Designing a nanobody against a bacterial DsrE family protein

The starting design is a nanobody that sits against a helix, two strands and the neighbouring loops of its target, a bacterial DsrE family protein.

Target sequence: MNLGMLLTTSPEHQNSRTVVALARAALARGHEVSLFLMDDGVYNLVPGPRVKAAGWFAELARAGARLVVCALSMEERGVSKESVIEGVIFGNQYLHAQIVHGSDRFLTFS

Starting nanobody: QVQLQESGGGLVQPGGSLRLSCAASGTDFKNNIMGWYRQAPGKERELVASISSSGSTYYAESVEGRFTISRDNVKNTLYLQMNSLKPEDTAMYYCRDLITQSWGQGTQVTVSS

In silico complex, binder last:
């Protein structure tokens, strides 16, 4: 099964924990996971002293999750490629649409 | 065009060792997370091990302590050292570039007494 998720909220929002929990469960069941992060969701990928979420997403990438970040959302927020965790694909709304099309289930967290 | 070519599979007795290799081309190998997956007959493909560009690793619980993933960024080659092999390790083993989502064709590992 292919699980796709959209995350648009910043790291302190409950959505980050929910997305991570669903991704972990899906990966444990042998499912493919793709996550598209846009708008304030890009901040989940930026390590910081109070930002635990970046570590969670780094672990998801190593466990096989596909993490795609909207390059436009990063540019609009002044987030550089060097400031994000490893294992991130820099994409756009075209790749977002490809994830939606290729997912058996697609969930949004705004 | 990403190309991933596995080698090193074969028939081995329980307790034996094999070293798998995956030659990569057409991808930014040194900056990509690379992984080994396996698929046993009648089962879903599972992640066995992965390694990030900085060398951080992940291992499935079933292989931790017995398998070692490594990479050579000069030769663009991914490795899996498999020690203390068990019959349940019998599977087709696949190299995957986790950034491009590309798969190799696989190499068969068979562990039988």
């Amino acid at each position: 099964m292919n699980l796709g998720m959209l995350l648009t909220t910043s790291p302190e929002h409950q959505n980050s924990r929910t997305v991570v929990a669903l991704a972990r469960a899906a990966l444990a069941r042998g499912h493919e996971v793709s996550l598209f992060l846009m708008d304030d969701g890009v901040y989940n990928l930026v390590p910081g002293p109070r930002v635990k979420a970046a570590g969670w997403f780094a672990e998801l990438a190593r466990a096989g999750a596909r993490l795609v970040v909207c390059a436009l959302s990063m540019e609009e927020r002044g987030v550089s490629k060097e400031s994000v965790i490893e294992g991130v694909i820099f994409g756009n709304q075209y790749l977002h649409a490809q994830i939606v099309h290729g997912s058996d289930r697609f969930l949004t967290f705004s | 065009q990403v190309q991933l070519q596995e080698s090193g599979g074969g028939l081995v007795q329980p307790g034996g060792s094999l070293r798998l290799s995956c030659a990569a081309s057409g991808t930014d190998f040194k900056n990509n997370i690379m992984g080994w997956y396996r698929q046993a007959p009648g089962k879903e493909r599972e992640l066995v091990a992965s390694i990030s560009s900085s060398g951080s690793t992940y291992y499935a619980e079933s292989v931790e302590g017995r398998f070692t993933i490594s990479r050579d960024n000069v030769k663009n080659t991914l490795y899996l050292q498999m020690n203390s092999l068990k019959p349940e390790d019998t599977a087709m083993y696949y190299c995957r570039d986790l950034i491009t989502q590309s798969w190799g064709q696989g190499t068969q590992v068979t562990v039988s007494s």

Numbering runs sequentially along each chain, not by an antibody scheme. At the target's helix, the binder's Ser50 hydrogen-bonds to the backbone of Arg62, Tyr58 lies against Arg62 and Ala63, and framework Leu47 meets Ala63. The CDR2 serines 52, 53 and 54 hydrogen-bond to Glu86 in a target loop, while Ile33 of CDR1 touches Ala61 and Gly87. CDR3 reaches the target's strands, pairing Arg96 with Glu32, Gln101 with Arg66, and Ile99 with Ile89 and nearby Gly87. Nothing here is measured in a lab: every structure and outcome is a computed prediction.

1. The binder's Ser52 bonds to target Glu86, and Ser56 grazes Arg62. Does S52T/S56K give the target a stronger partner? Yes, it is predicted to. Thr52 keeps the bond and adds contact with Arg62, and binder Ile33 shifts from Ala61 and Gly87 to that arginine. Lys56 puts a like charge near Arg62, so threonine's extra methyl group seems the likelier help, though neither mutation is tested alone. This mutant becomes the parent sequence.

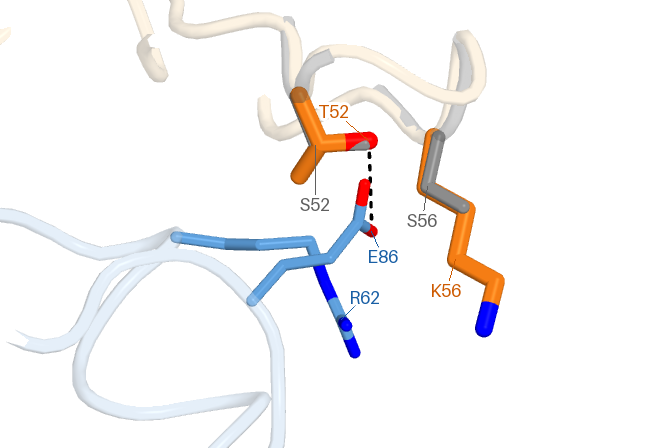
S52T/S56K beside target Arg62 and Glu86, with old side chains gray, new ones orange and target residues blue. Each close-up shows one of several predicted models, with close polar atoms joined by dashes; the text goes by what most predictions agree on, which may be fewer bonds.

2. The binder's Tyr58 rests on target Arg62 and Ala63, and Leu98 in CDR3 brushes Ala61 and Ile89. Would Y58R/L98N lose grip? Yes, its predicted grip loosens greatly, and the parent sequence stays. Yet Arg58 adds a salt bridge to target Glu59, Asn98 bonds to the backbone of Ala61, and binder Arg96 to that of Gly64. These gains do not explain the loss; perhaps burying polar groups costs more than the bonds repay.

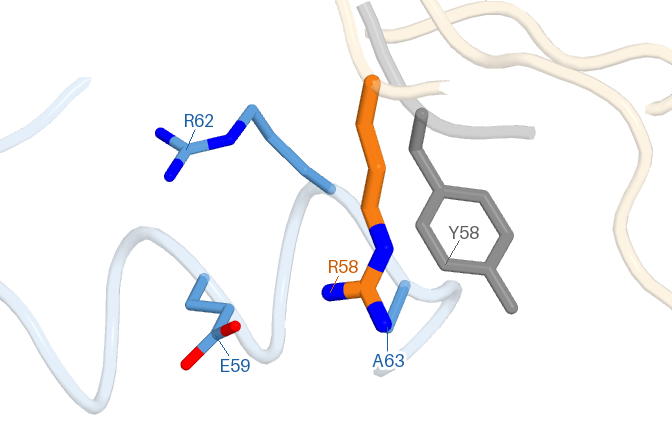
Y58R beside target Glu59, Arg62 and Ala63.

3. The binder's Thr52 touches target Arg62 and bonds to Glu86. Is T52R a gain, a loss or neutral for binding? A large predicted loss. The mutant cannot be placed reliably on the target, so its contacts are unknown. A long, positive side chain may fit poorly beside Arg62.

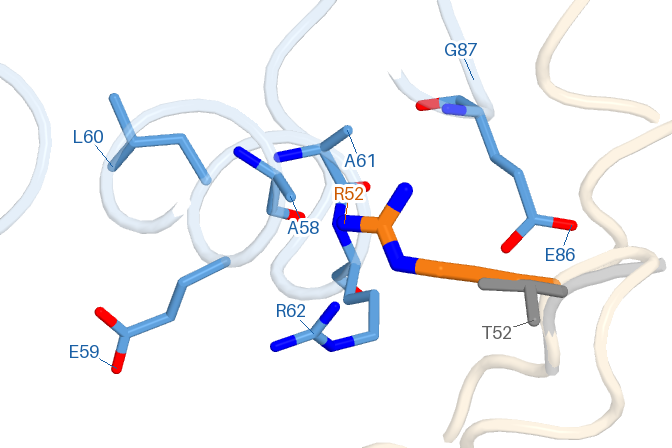
T52R laid onto the parent pose, with target Ala58 through Arg62, Glu86 and Gly87.

4. Suppose S50Y replaces the CDR2 serine that bonds to the backbone of target Arg62. What happens to binding? It is expected to weaken sharply, and no dependable pose emerges. A tyrosine ring probably needs more room than this spot against the helix offers.

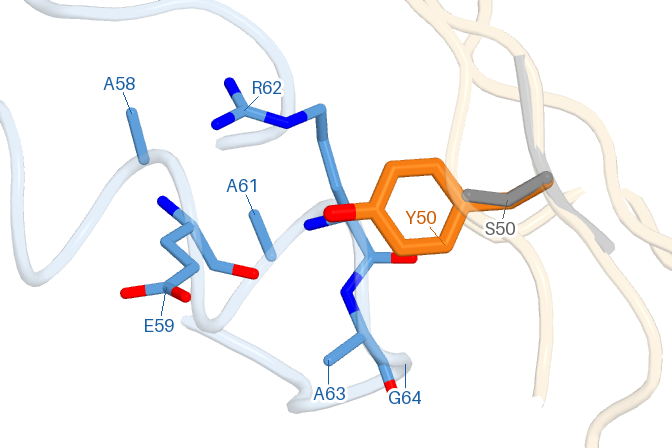
S50Y laid onto the parent pose, near target Ala61, Arg62, Ala63 and Gly64.

5. The binder's Lys56 lies near target Arg62, and Ile99 covers Gly87 and Ile89. Is the binder improved by K56R/I99V? It appears not; modelled binding is far worse, and the pose is uncertain. Arginine keeps the like charge and valine shortens a hydrophobic contact, so either could contribute.

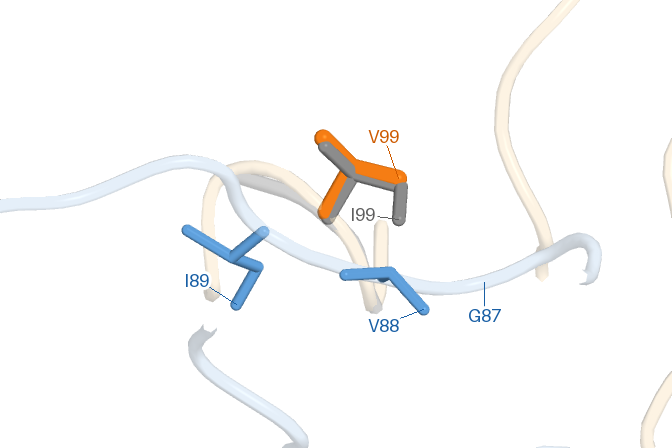
I99V laid onto the parent pose, with target Gly87, Val88 and Ile89.

6. What happens to binding if I99S alone changes that isoleucine over target Gly87 and Ile89? Predicted binding falls steeply. Ser99 only skims Ile89, and binder Ile33 trades Arg62 for Gly87. A small polar residue probably leaves this nonpolar patch poorly covered.

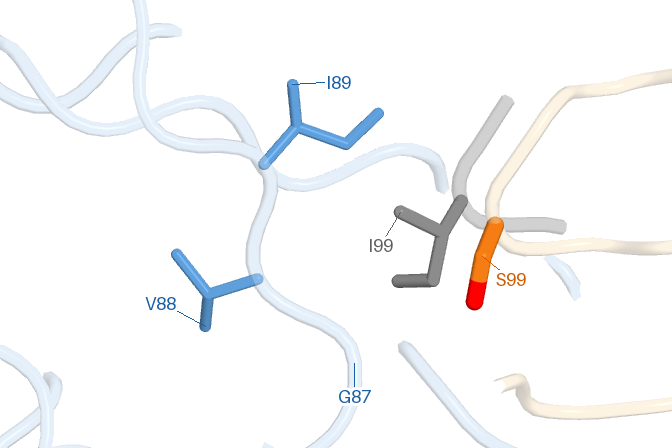
I99S beside target Gly87, Val88 and Ile89.

7. The binder's Ser53 hydrogen-bonds to target Glu86. Does S53N make a stronger partner than the parent sequence? No, a roughly equivalent one by prediction, and it is not kept. Asn53 retains the bond, and both it and Thr52 now lie against Glu86. One hydrogen-bond donor seems to serve about as well as the other.

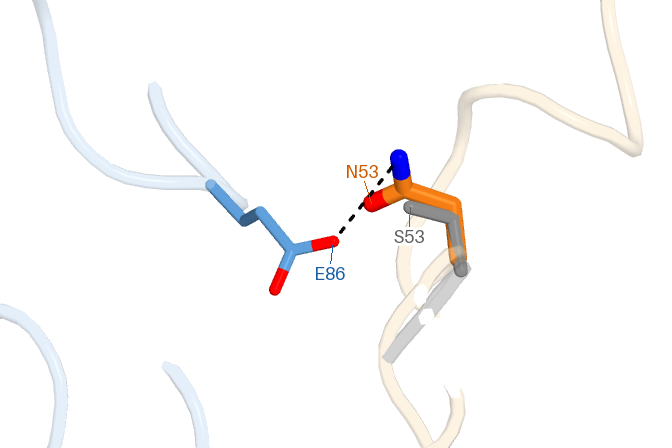
S53N beside target Glu86.

8. The binder's Ser54 holds target Glu86 through both backbone and side chain, while Lys56 neighbours Arg62. Would S54M/K56W lose grip? Yes, the computed grip is far looser, with no trustworthy pose. Methionine lacks serine's hydroxyl, and two bulky residues may crowd CDR2, but their effects cannot be separated.

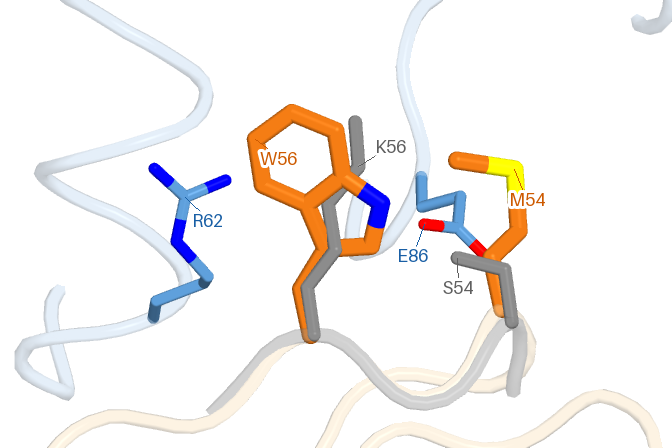
S54M/K56W laid onto the parent pose, with target Arg62 and Glu86.

9. S53A removes the hydroxyl with which binder Ser53 bonds to target Glu86. Gain, loss or neutral? A predicted gain in binding, and this mutant becomes the parent sequence. Ala53 hardly reaches Glu86, while Thr52 settles against it. That Thr52 contact also appears with S53N, so it cannot explain the gain alone. Perhaps Glu86, already held by Thr52 and Ser54, does not repay a third polar side chain for shedding its water.

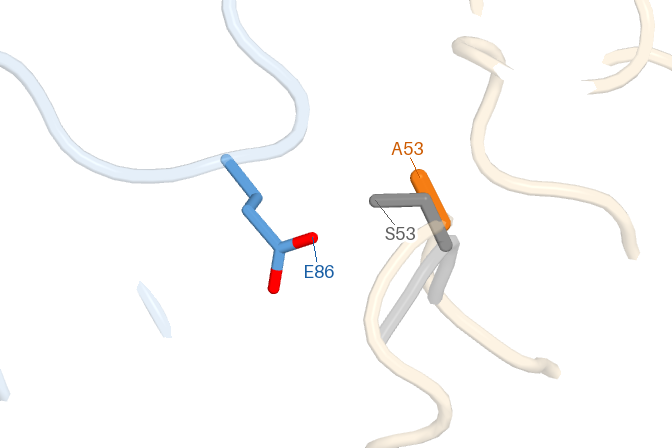
S53A beside target Glu86.

10. The binder's Arg96 forms a salt bridge with target Glu32, and Ile99 spans Gly87 and Ile89. Suppose R96K/I99V is introduced: how does binding respond? It is predicted to weaken greatly. Lys96 finds no lasting contact, and Val99 touches only Gly87. Positive charge may be insufficient without arginine's reach and forked tip, though the valine may share the blame.

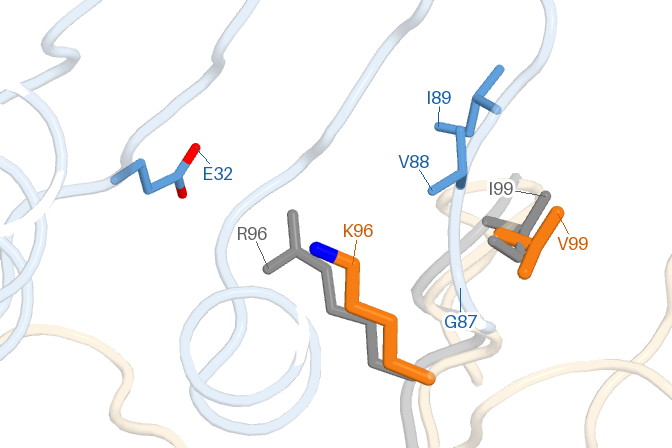
R96K/I99V beside target Glu32, Gly87, Val88 and Ile89.

11. Is the binder improved by S50G, at the serine that bonds to the backbone of target Arg62? It appears not; predicted binding is much worse, and the placement is unresolved. Glycine removes the hydroxyl and makes the backbone more flexible. Taken with S50Y, this suggests that the position needs both small size and a hydrogen bond.

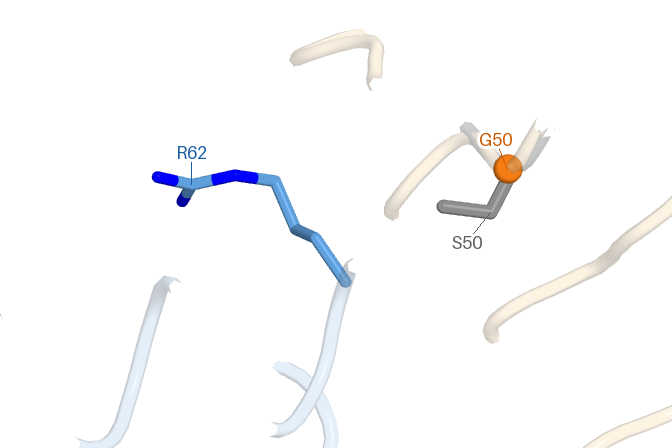
S50G laid onto the parent pose, with target Arg62.

12. The binder's Ile33 leans on target Arg62, and Ala53 sits at the edge of Glu86. What happens to binding with I33V/A53D? It drops sharply in the prediction, leaving no reliable pose. Repulsion between Asp53 and Glu86 is a plausible cause, but the shorter Val33 cannot be ruled out.

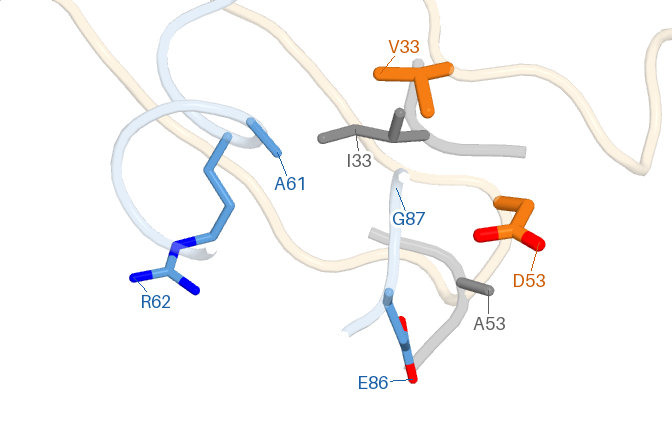
I33V/A53D with target Ala61, Arg62, Glu86 and Gly87.

13. Does I99V by itself, trimming the side chain over target Gly87 and Ile89, give a stronger partner? No, a weaker one is predicted. Val99 keeps Ile89 but loses Gly87, and a new hydrogen bond from binder Gln101 to target Arg66 does not compensate. Isoleucine's extra carbon seems necessary to reach both residues at once.

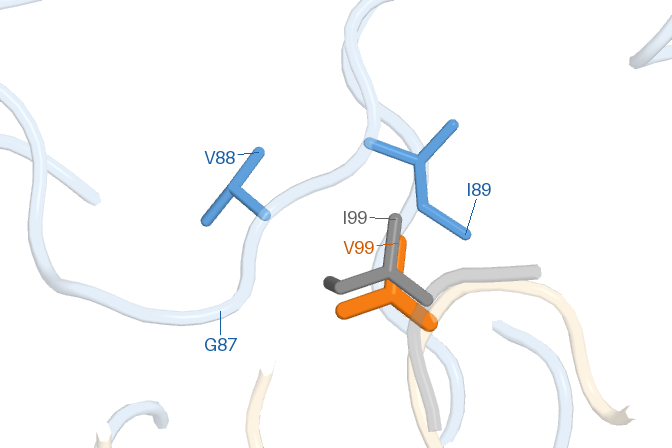
I99V beside target Gly87, Val88 and Ile89.

14. The binder's Thr52 contacts target Arg62 and Glu86, and Ala53 just brushes Glu86. Would T52D/A53R lose grip? Yes, its modelled grip loosens. Two salt bridges appear, Asp52 to Arg62 and Arg53 to Glu86, but Asp52 also presses against the negative Glu86. A charge of either sign at position 52 probably meets repulsion from one of these neighbours, which would fit T52R too.

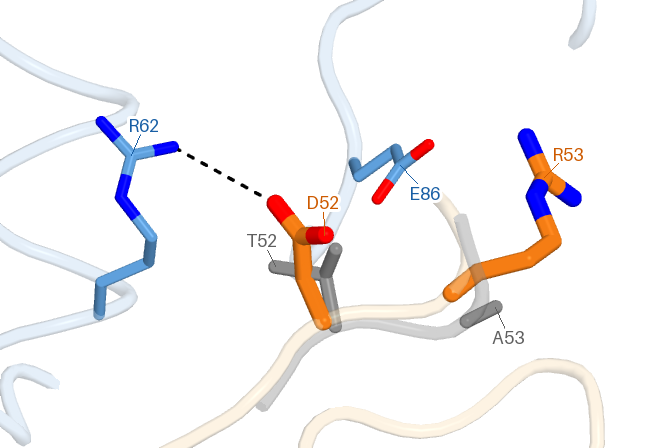
T52D/A53R beside target Arg62 and Glu86.

15. I33T changes the CDR1 isoleucine resting on target Arg62. Is that a gain, a loss or neutral? Predicted binding is about the same, and the parent sequence stays. Thr33 leaves Arg62 and only grazes Gly87, suggesting that the isoleucine's contact contributes little.

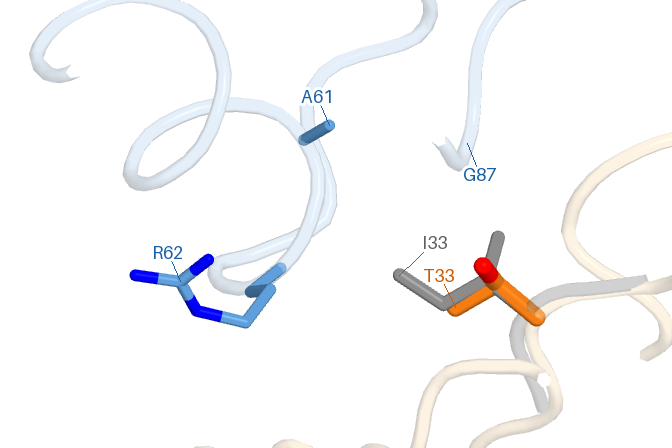
I33T beside target Ala61, Arg62 and Gly87.

16. The binder's Tyr58 lies on target Arg62 and Ala63, and Arg96 pairs with Glu32. Suppose Y58W/R96N is made: what becomes of binding? It is expected to weaken severely, and no pose can be trusted. Asparagine cannot form the salt bridge and tryptophan may be too broad, but either could be responsible.

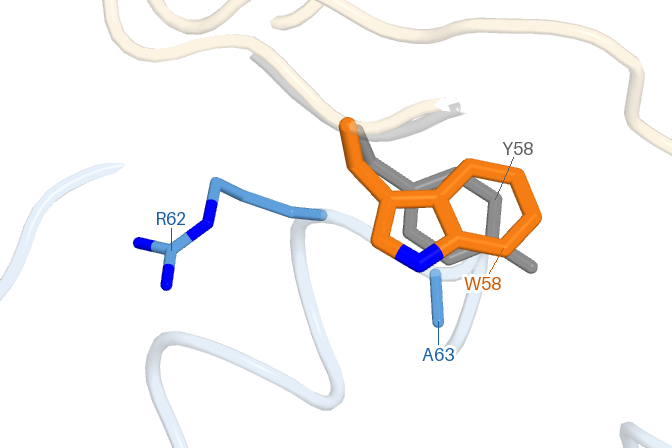
Y58W laid onto the parent pose, with target Arg62 and Ala63.

The best design is mutant 9, which carries S52T/S53A/S56K. It has a confidently modelled interface and is predicted to bind far better than the starting nanobody.

Final sequence: QVQLQESGGGLVQPGGSLRLSCAASGTDFKNNIMGWYRQAPGKERELVASITASGKTYYAESVEGRFTISRDNVKNTLYLQMNSLKPEDTAMYYCRDLITQSWGQGTQVTVSS

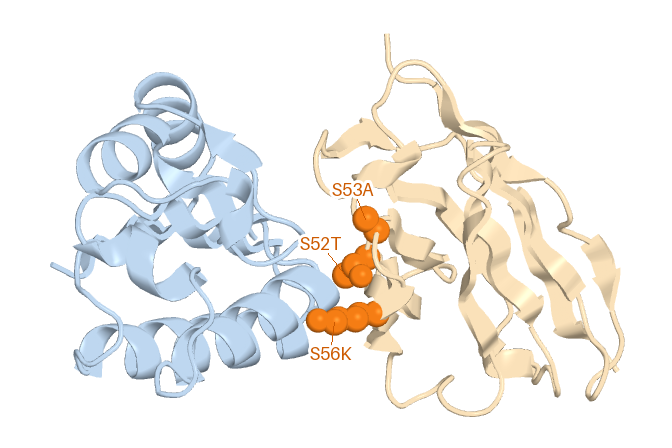
The final complex, with the target pale blue, the binder pale orange and the side chains of S52T/S53A/S56K as orange spheres.

So what does this target want from a binder? Around its Arg62 and Glu86, the predictions favor compact, uncharged CDR2 residues: Ser50 to bond to the helix backbone, Thr52 to touch both residues, Ser54 to hold the glutamate, and a simple alanine at 53. Over its Gly87 and Ile89, they favor the full hydrophobic reach of Ile99. The binder's Tyr58 ring on the helix and its Arg96 salt bridge to Glu32 also look worth keeping, although these, like Ser54, are only changed alongside other mutations. Binder position 33 tolerates threonine, and Lys56 has no demonstrated benefit of its own.

The predictions argue against tyrosine or glycine at 50, charge at 52, a shorter side chain at 99 and, less certainly, an acid at 53. They also caution against adding polar contacts for their own sake, since new salt bridges can accompany weaker modelled binding, while giving up a hydrogen bond can strengthen it.